A phenylalanine on a loop of Rv0484c, an uncharacterized oxidoreductase from Mycobacterium tuberculosis, offered an aromatic surface within a site built mostly from loops. The binder facing it was a 125-residue nanobody. Target and nanobody were modeled together, so every structure and binding outcome below was computed, not measured.

Target sequence: MTTIGTRKRVAVVTGASSGIGEATARTLAAQGFHVVAVARRADRITALANQIGGTAIVADVTDDAAVEALARALSRVDVLVNNAGGAKGLQFVADADLEHWRWMWDTNVLGTLRVTRALLPKLIDSGDGLIVTVTSIAAIEVYDGGAGYTAAKHAQGALHRTLRGELLGKPVRLTEIAPGAVETEFSLVRFDGDQQRADAVYAGMTPLVAADVAEVIGFVATRPSHVNLDQIVIRPRDQASASRRATHPVR

Starting nanobody: QVQLVESGGGSVQAGGSLRLSCVASGDISRFVVVGWFRQAPGKEREGVAALNRIRGLKYYADSVKGRFTVSLDNAKNTVYLQMNSLKPEDTALYYCAADETWSSDYPFDDDDIYWGQGTQVTVSA

A model of the two together, with the target as the first chain:
Amino acid sequence: MTTIGTRKRVAVVTGASSGIGEATARTLAAQGFHVVAVARRADRITALANQIGGTAIVADVTDDAAVEALARALSRVDVLVNNAGGAKGLQFVADADLEHWRWMWDTNVLGTLRVTRALLPKLIDSGDGLIVTVTSIAAIEVYDGGAGYTAAKHAQGALHRTLRGELLGKPVRLTEIAPGAVETEFSLVRFDGDQQRADAVYAGMTPLVAADVAEVIGFVATRPSHVNLDQIVIRPRDQASASRRATHPVR
Amino acid sequence: QVQLVESGGGSVQAGGSLRLSCVASGDISRFVVVGWFRQAPGKEREGVAALNRIRGLKYYADSVKGRFTVSLDNAKNTVYLQMNSLKPEDTALYYCAADETWSSDYPFDDDDIYWGQGTQVTVSA
């Protein structure tokens, strides 16, 4: 396999096959990055890479060998966007499924750790590295049925903040993006391929779209090397927390 | 172990309405994504509507947007599909689907998808 030898700065985006990850890949490509789209699904990230002139690499962040192979395939990394993650189950604590909790920990926390530690030497060697970790307001709040997911997202945030301190004096910036309600595109397989977004009425609230978050990540990625944006919480205007929102007709 | 049982299908004239129900035999709190698929004779199964329970966000196929509504009653372990302004093209076997997992990569793409047996909807001109 040919190592990516572009003169462009290289941005690695995990969870790139849909939603925030896909929108981020498109935004960074439009800003001049060579984007390496990373996800479990070959077909979607291959299509994305072809559209944006990037590279598709199939990897599951829970797979040590796949993450090591990802790192070996790259000659440089300037930006890492840790976006891969997920939730499993909504049971109350009293009815918790430990395999669901293990899955969320392995995917969100250890997955972030695996990719970050594998790519960190190249981020440092770039001389102007950036790590963006996409968490969630679940990293700073809790809600009924969300114990496993919020625990994992809080831990992901702690990992990110710990690394921020460890890299003091190194040429790598770190930004946590914590989104609220985001309308993600569910590709319900073969819905005509058209990216028509539902005008979702989320309990009478207008949610964010993936592009809203991607634009913020794009802004972060283009700050001067001495400017660190540590944490950005982005919510719909009508959502004050995970459980507090106003409902009204969409404007 | 978990079973999904659809009901509420039937025959209706174009412009009519039906409400499909899908009852889960276990605790529906296992599932973070619930939804509906359909399969017309000789065609591949296609997605119709989905609900992401973490965010409460609903998604619809373009062909049904504005006409169909997905919803959930947690107390009854029941997922609904309200189908209004039905067209002959909506004729299909409708399946309930549930997924324990939502991920940033791709929903409904892992091995943990649960399927119902289906309920027939027939829309006559």

Residues were numbered sequentially along each chain, without an antibody numbering scheme. The phenylalanine was target F186, which met nanobody A50 and Y59 in CDR2 and P107 in CDR3. Each mutant was made from, and compared with, the best design so far, called the baseline.

## Mutant 1: R55N and W102L

The backbone of R55 in CDR2 hydrogen-bonded to target Y202, while W102 in CDR3 shared a backbone hydrogen bond with target A87. With both replaced, the mutant ranked higher and became the baseline.

N55 lay against target A181, and its backbone now bonded to target R245. L102 kept the A87 bond and reached target T184. Removing a positive charge near R245 may have helped, as may a smaller side chain at 102, but neither edit was tested alone.

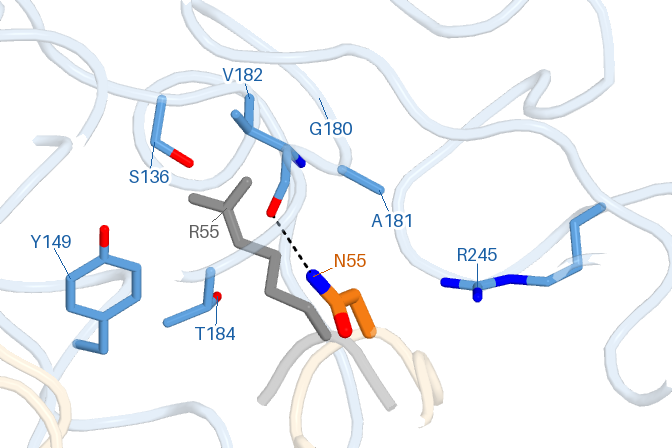
R55N near target A181, V182 and R245, with the old side chain in gray, the new one in orange and target residues in blue. Dashes in these pictures mark polar contacts in a single prediction; some don't hold up in repeat predictions, and the text doesn't count them.

## Mutant 2: S29R

S29 in CDR1 made a backbone hydrogen bond with target L90 and touched Q91. Arginine left the ranking essentially unchanged, and the baseline stayed.

R29 preserved both contacts and extended to target F92. The bond needed no particular side chain, and the extra reach apparently added little.

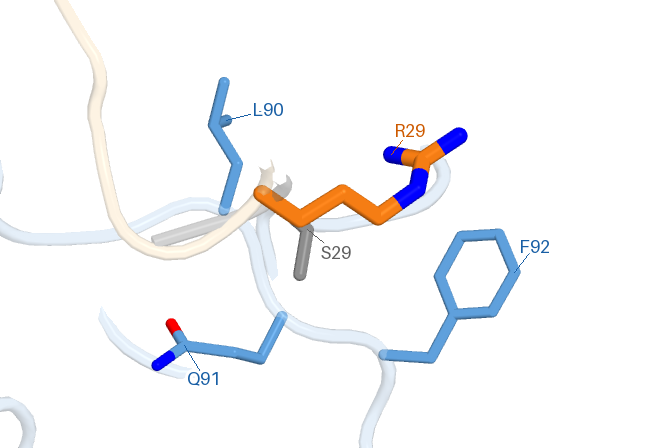
S29R beside target L90, Q91 and F92.

## Mutant 3: A50L

A50 in CDR2 presented only a methyl group to target F186. The leucine mutant was predicted to bind more tightly, and the edit was carried forward.

L50 touched both F186 and target L188. Its larger, branched side chain probably covered hydrophobic surface that alanine could not reach.

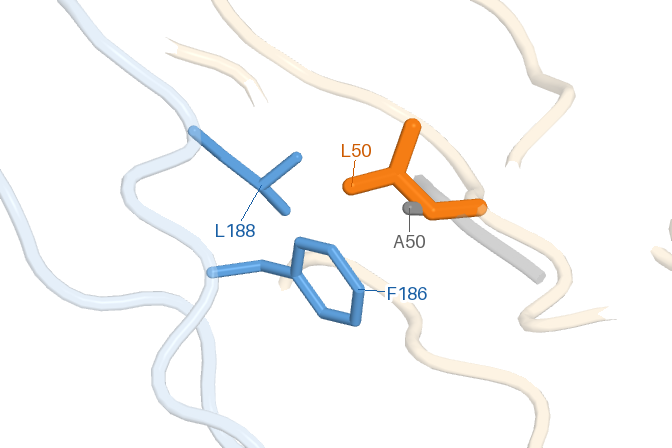
A50L with target F186 and L188.

## Mutant 4: K58P

K58 in CDR2 only grazed target A200 and V201. With proline there, the design scored about level with the baseline and was set aside.

P58 settled against target V201 and Y202, and nanobody N52 gained a hydrogen bond to target T184. The ring suited these hydrophobic neighbors, yet the added contacts brought no clear predicted benefit.

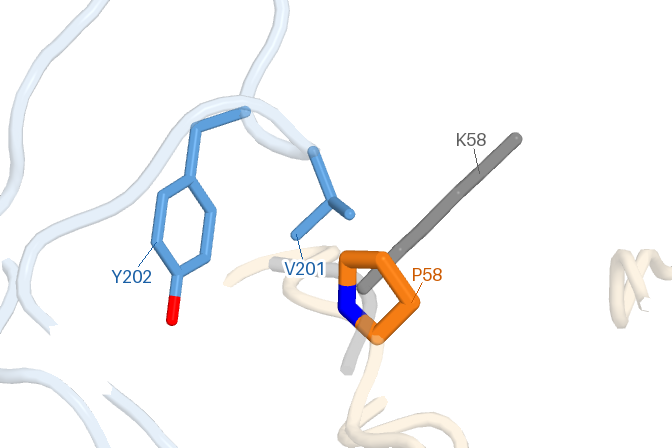
K58P next to target V201 and Y202.

## Mutant 5: V32P

V32 in CDR1 rested against target K88, G89 and L90. The proline mutant was less likely to bind, by the model, so valine was retained.

P32 still met G89 and L90 but lost K88. Proline also restricts the backbone and lacks an amide hydrogen, so it may have fitted this part of CDR1 poorly.

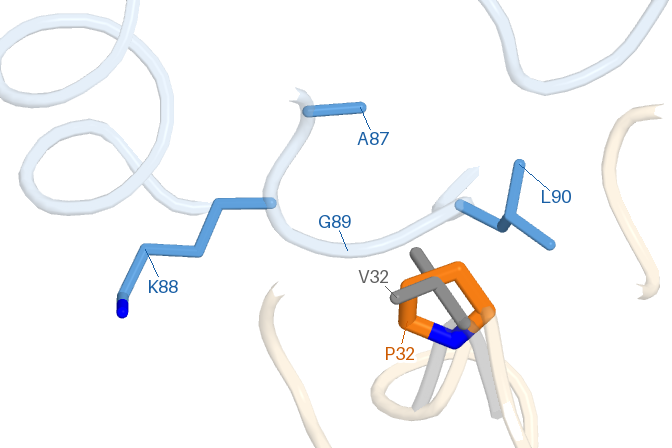
V32P against target A87, K88, G89 and L90.

## Mutant 6: S29F

This edit put an aromatic ring in place of nanobody S29, the neighbor of target L90 and Q91. The ranking hardly moved, and serine stayed.

F29 kept the existing contacts and added a backbone hydrogen bond with Q91. As with arginine, the result suggested that the main chain mattered more here than the side chain.

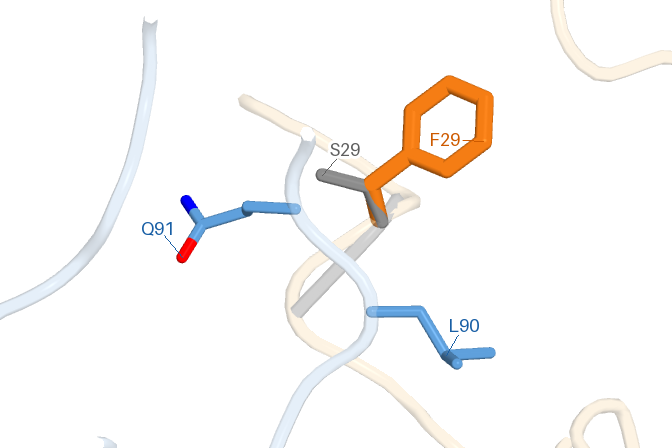
S29F beside target L90 and Q91.

## Mutant 7: G56L, L57I and S103R

In CDR2, G56 skimmed target R245 and L57 leaned on target Y202 and P207. S103 in CDR3 lightly brushed target R40, G85, G86 and W103. The triple mutant was neither superior nor inferior by the score and was not adopted.

L56 remained marginal, and I57 kept leucine's partners. R103 lay against target W103 and R40, bringing two positive charges together. Extra packing and repulsion may have canceled, although the individual effects could not be separated.

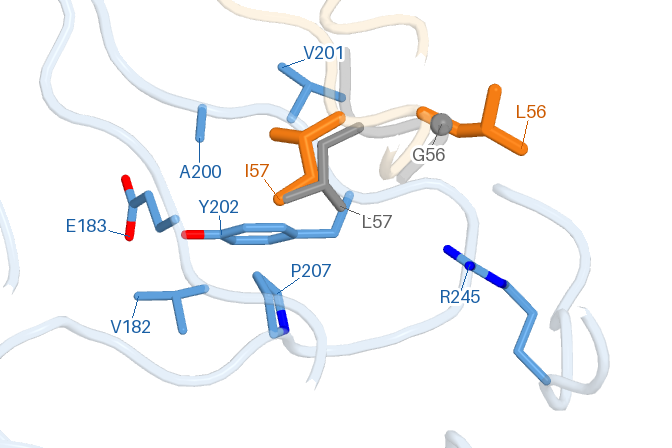
L57I and G56L near target Y202, P207 and R245.

## Mutant 8: D110N

D110 in CDR3 had only a glancing contact with target R40. Removing its charge made no appreciable difference to predicted binding, and the baseline stood.

N110 had no consistent target partner. The aspartate had probably been too peripheral to gain much from the nearby arginine.

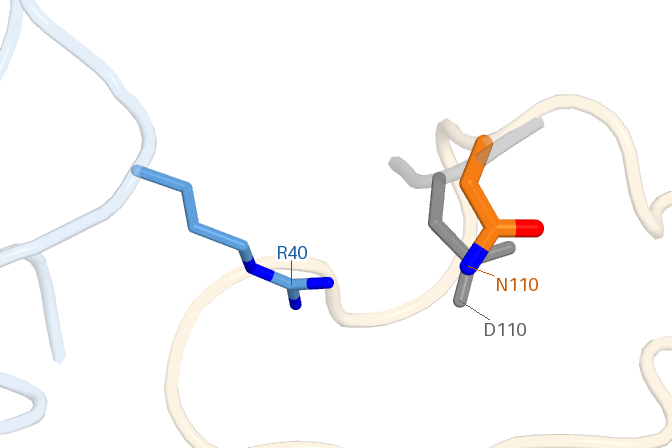
D110N near target R40.

## Mutant 9: R30Q

R30 in CDR1 lay against target H100 in the baseline. The glutamine mutant ranked about the same and was not kept.

Q30 made only faint contact with target G89, L90, Q91 and H100. Either the arginine had contributed little, or new hydrogen bonds from nanobody N52 and Y59 to target T184 offset its loss.

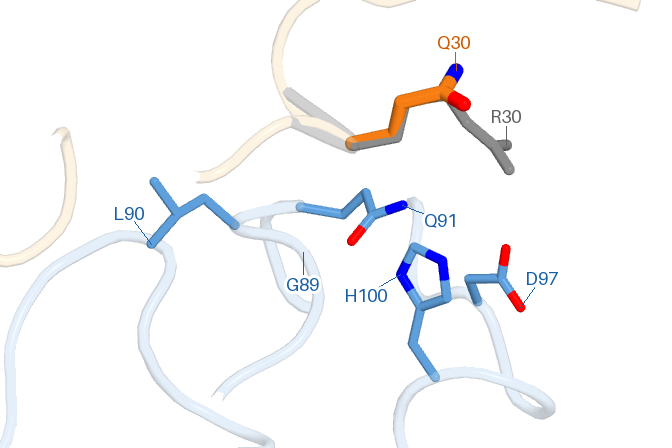
R30Q among target G89, L90, Q91, D97 and H100.

## Mutant 10: S29I and Y106T

Nanobody S29 adjoined target L90 and Q91, and Y106 in CDR3 rested on target R41. By the model, the double mutant was about as likely to bind as the baseline, which remained in place.

I29 kept the backbone bond and added packing against L90. T106 lost R41 and merely grazed target S18. Both positions seemed tolerant, though a gain at one could have hidden a loss at the other.

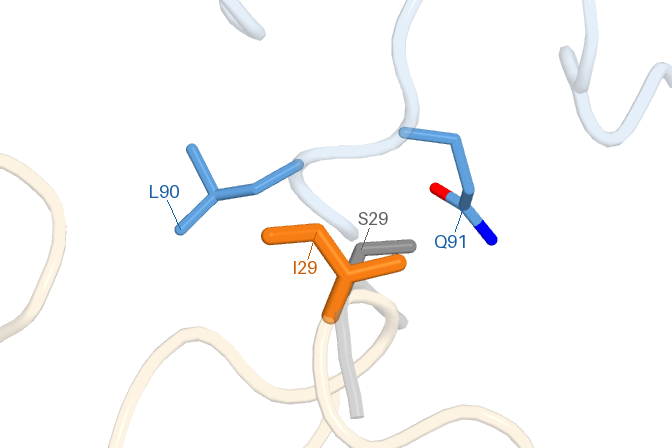
S29I beside target L90 and Q91.

## Mutant 11: D105W

D105 in CDR3 nestled against target G15 and A39, with its backbone hydrogen-bonded to target S17. Tryptophan produced a design predicted to bind more weakly, and the edit was dropped.

W105 gave up all those contacts and met target Y149 instead. The bulky indole probably could not fit where aspartate had sat, and its new aromatic partner did not appear to compensate.

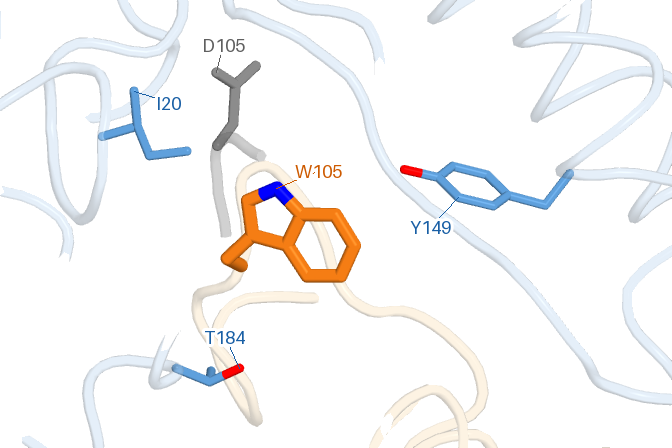
D105W with target I20, Y149 and T184, showing the old binder laid onto the new pose.

## Mutant 12: R53H

R53 in CDR2 touched target L90. Histidine yielded a comparable ranking, leaving the baseline as it was.

H53 touched the same leucine. A nonpolar partner has no need of a positive charge, so the ring probably served as well as arginine's hydrocarbon stem.

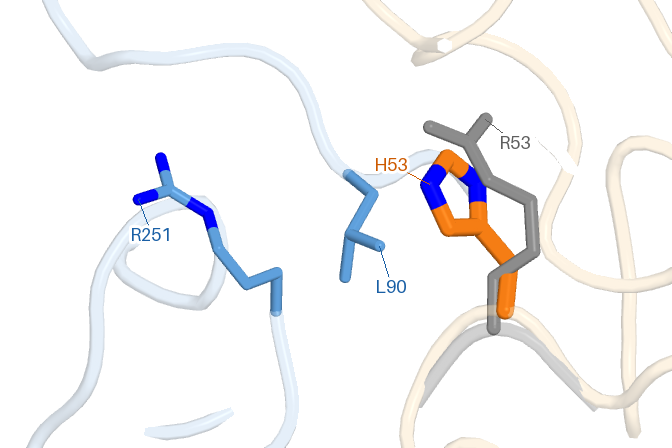
R53H with target L90 and R251.

## Mutant 13: L50A and L102S

Nanobody L50 contacted target F186 and L188. L102 also touched F186 in this baseline, besides bonding to the backbone of target A87. The double mutant ranked far lower, and both leucines were retained.

A50 lost L188, while S102 kept the backbone bond but lost F186. Stripping hydrophobic cover from this loop was the likely cause. Mutant 3 had already favored leucine at 50, but the share of the drop due to L102S was not isolated.

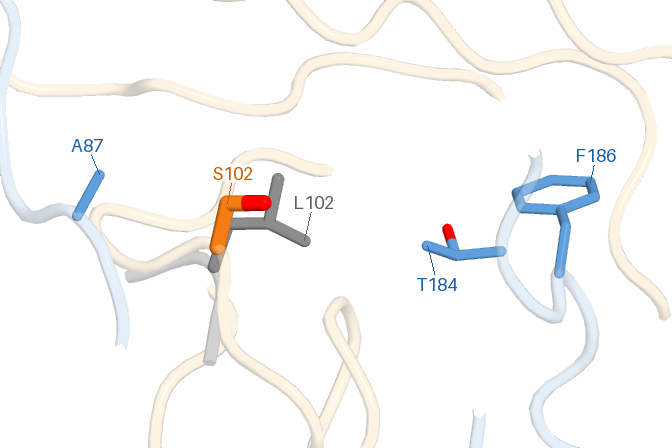
L102S near target A87, T184 and F186.

## Mutant 14: S29R, N52D and K58P

Nanobody S29 adjoined target L90 and Q91, N52 scarcely reached target T184, and K58 grazed target A200 and V201. Together, the edits gave a design that was superior by the score and became the baseline.

R29 again reached target F92, D52 hydrogen-bonded to T184, and P58 met V201 through both packing and a backbone hydrogen bond. Framework residues F37 and E46 gained contacts with target V189 and R190, respectively.

S29R and K58P had each been neutral alone, so aspartate, a strong hydrogen-bond acceptor, was a plausible contributor. However, N52D was never tested singly, and asparagine had bonded to T184 in neutral mutants. The gain could be credited only to the combination.

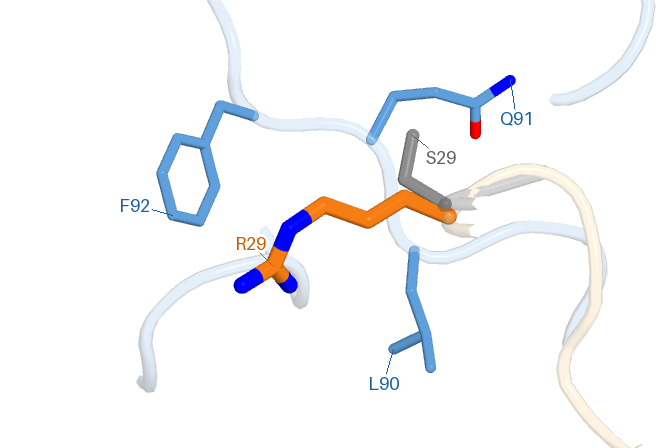
S29R beside target L90, Q91 and F92.

## What the target favored

Mutant 14 was the best design overall, carrying S29R, A50L, N52D, R55N, K58P and W102L. It ranked far higher than the starting nanobody, and its interface was predicted with confidence.

Final nanobody: QVQLVESGGGSVQAGGSLRLSCVASGDIRRFVVVGWFRQAPGKEREGVALLDRINGLPYYADSVKGRFTVSLDNAKNTVYLQMNSLKPEDTALYYCAADETLSSDYPFDDDDIYWGQGTQVTVSA

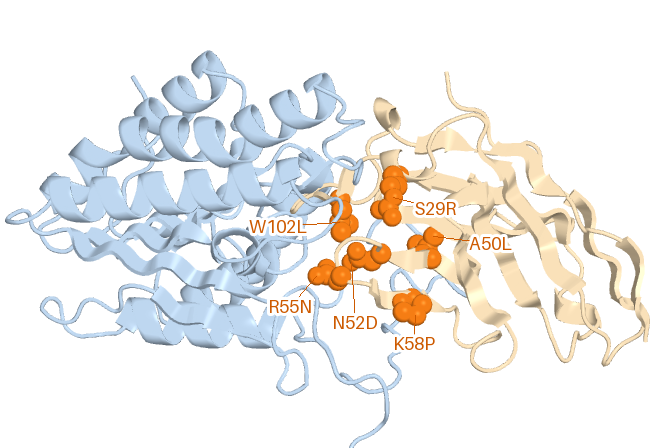
The whole final complex, with the target pale blue, the binder pale orange and side chains that differ from the start as orange spheres.

The predictions most clearly favored hydrophobic cover for the target's F186 loop. In the final model, nanobody L50 met F186, V189 and F191, with V33, Y59, P107 and F108 also surrounding F186. Leucine at 102, asparagine at 55, aspartate at 52 and proline at 58 were favored only as parts of combinations.

Along target A87 to L90, the models favored backbone hydrogen bonds from nanobody positions 29, 100 and 102, with valine at 32. Position 105 suited a compact residue such as aspartate beside target G15 and S17. Positions 29, 30, 53 and 110 tolerated the replacements tried.

The changes to avoid, by these predictions, were proline at 32, tryptophan at 105, and shrinking the leucines at 50 and 102 together.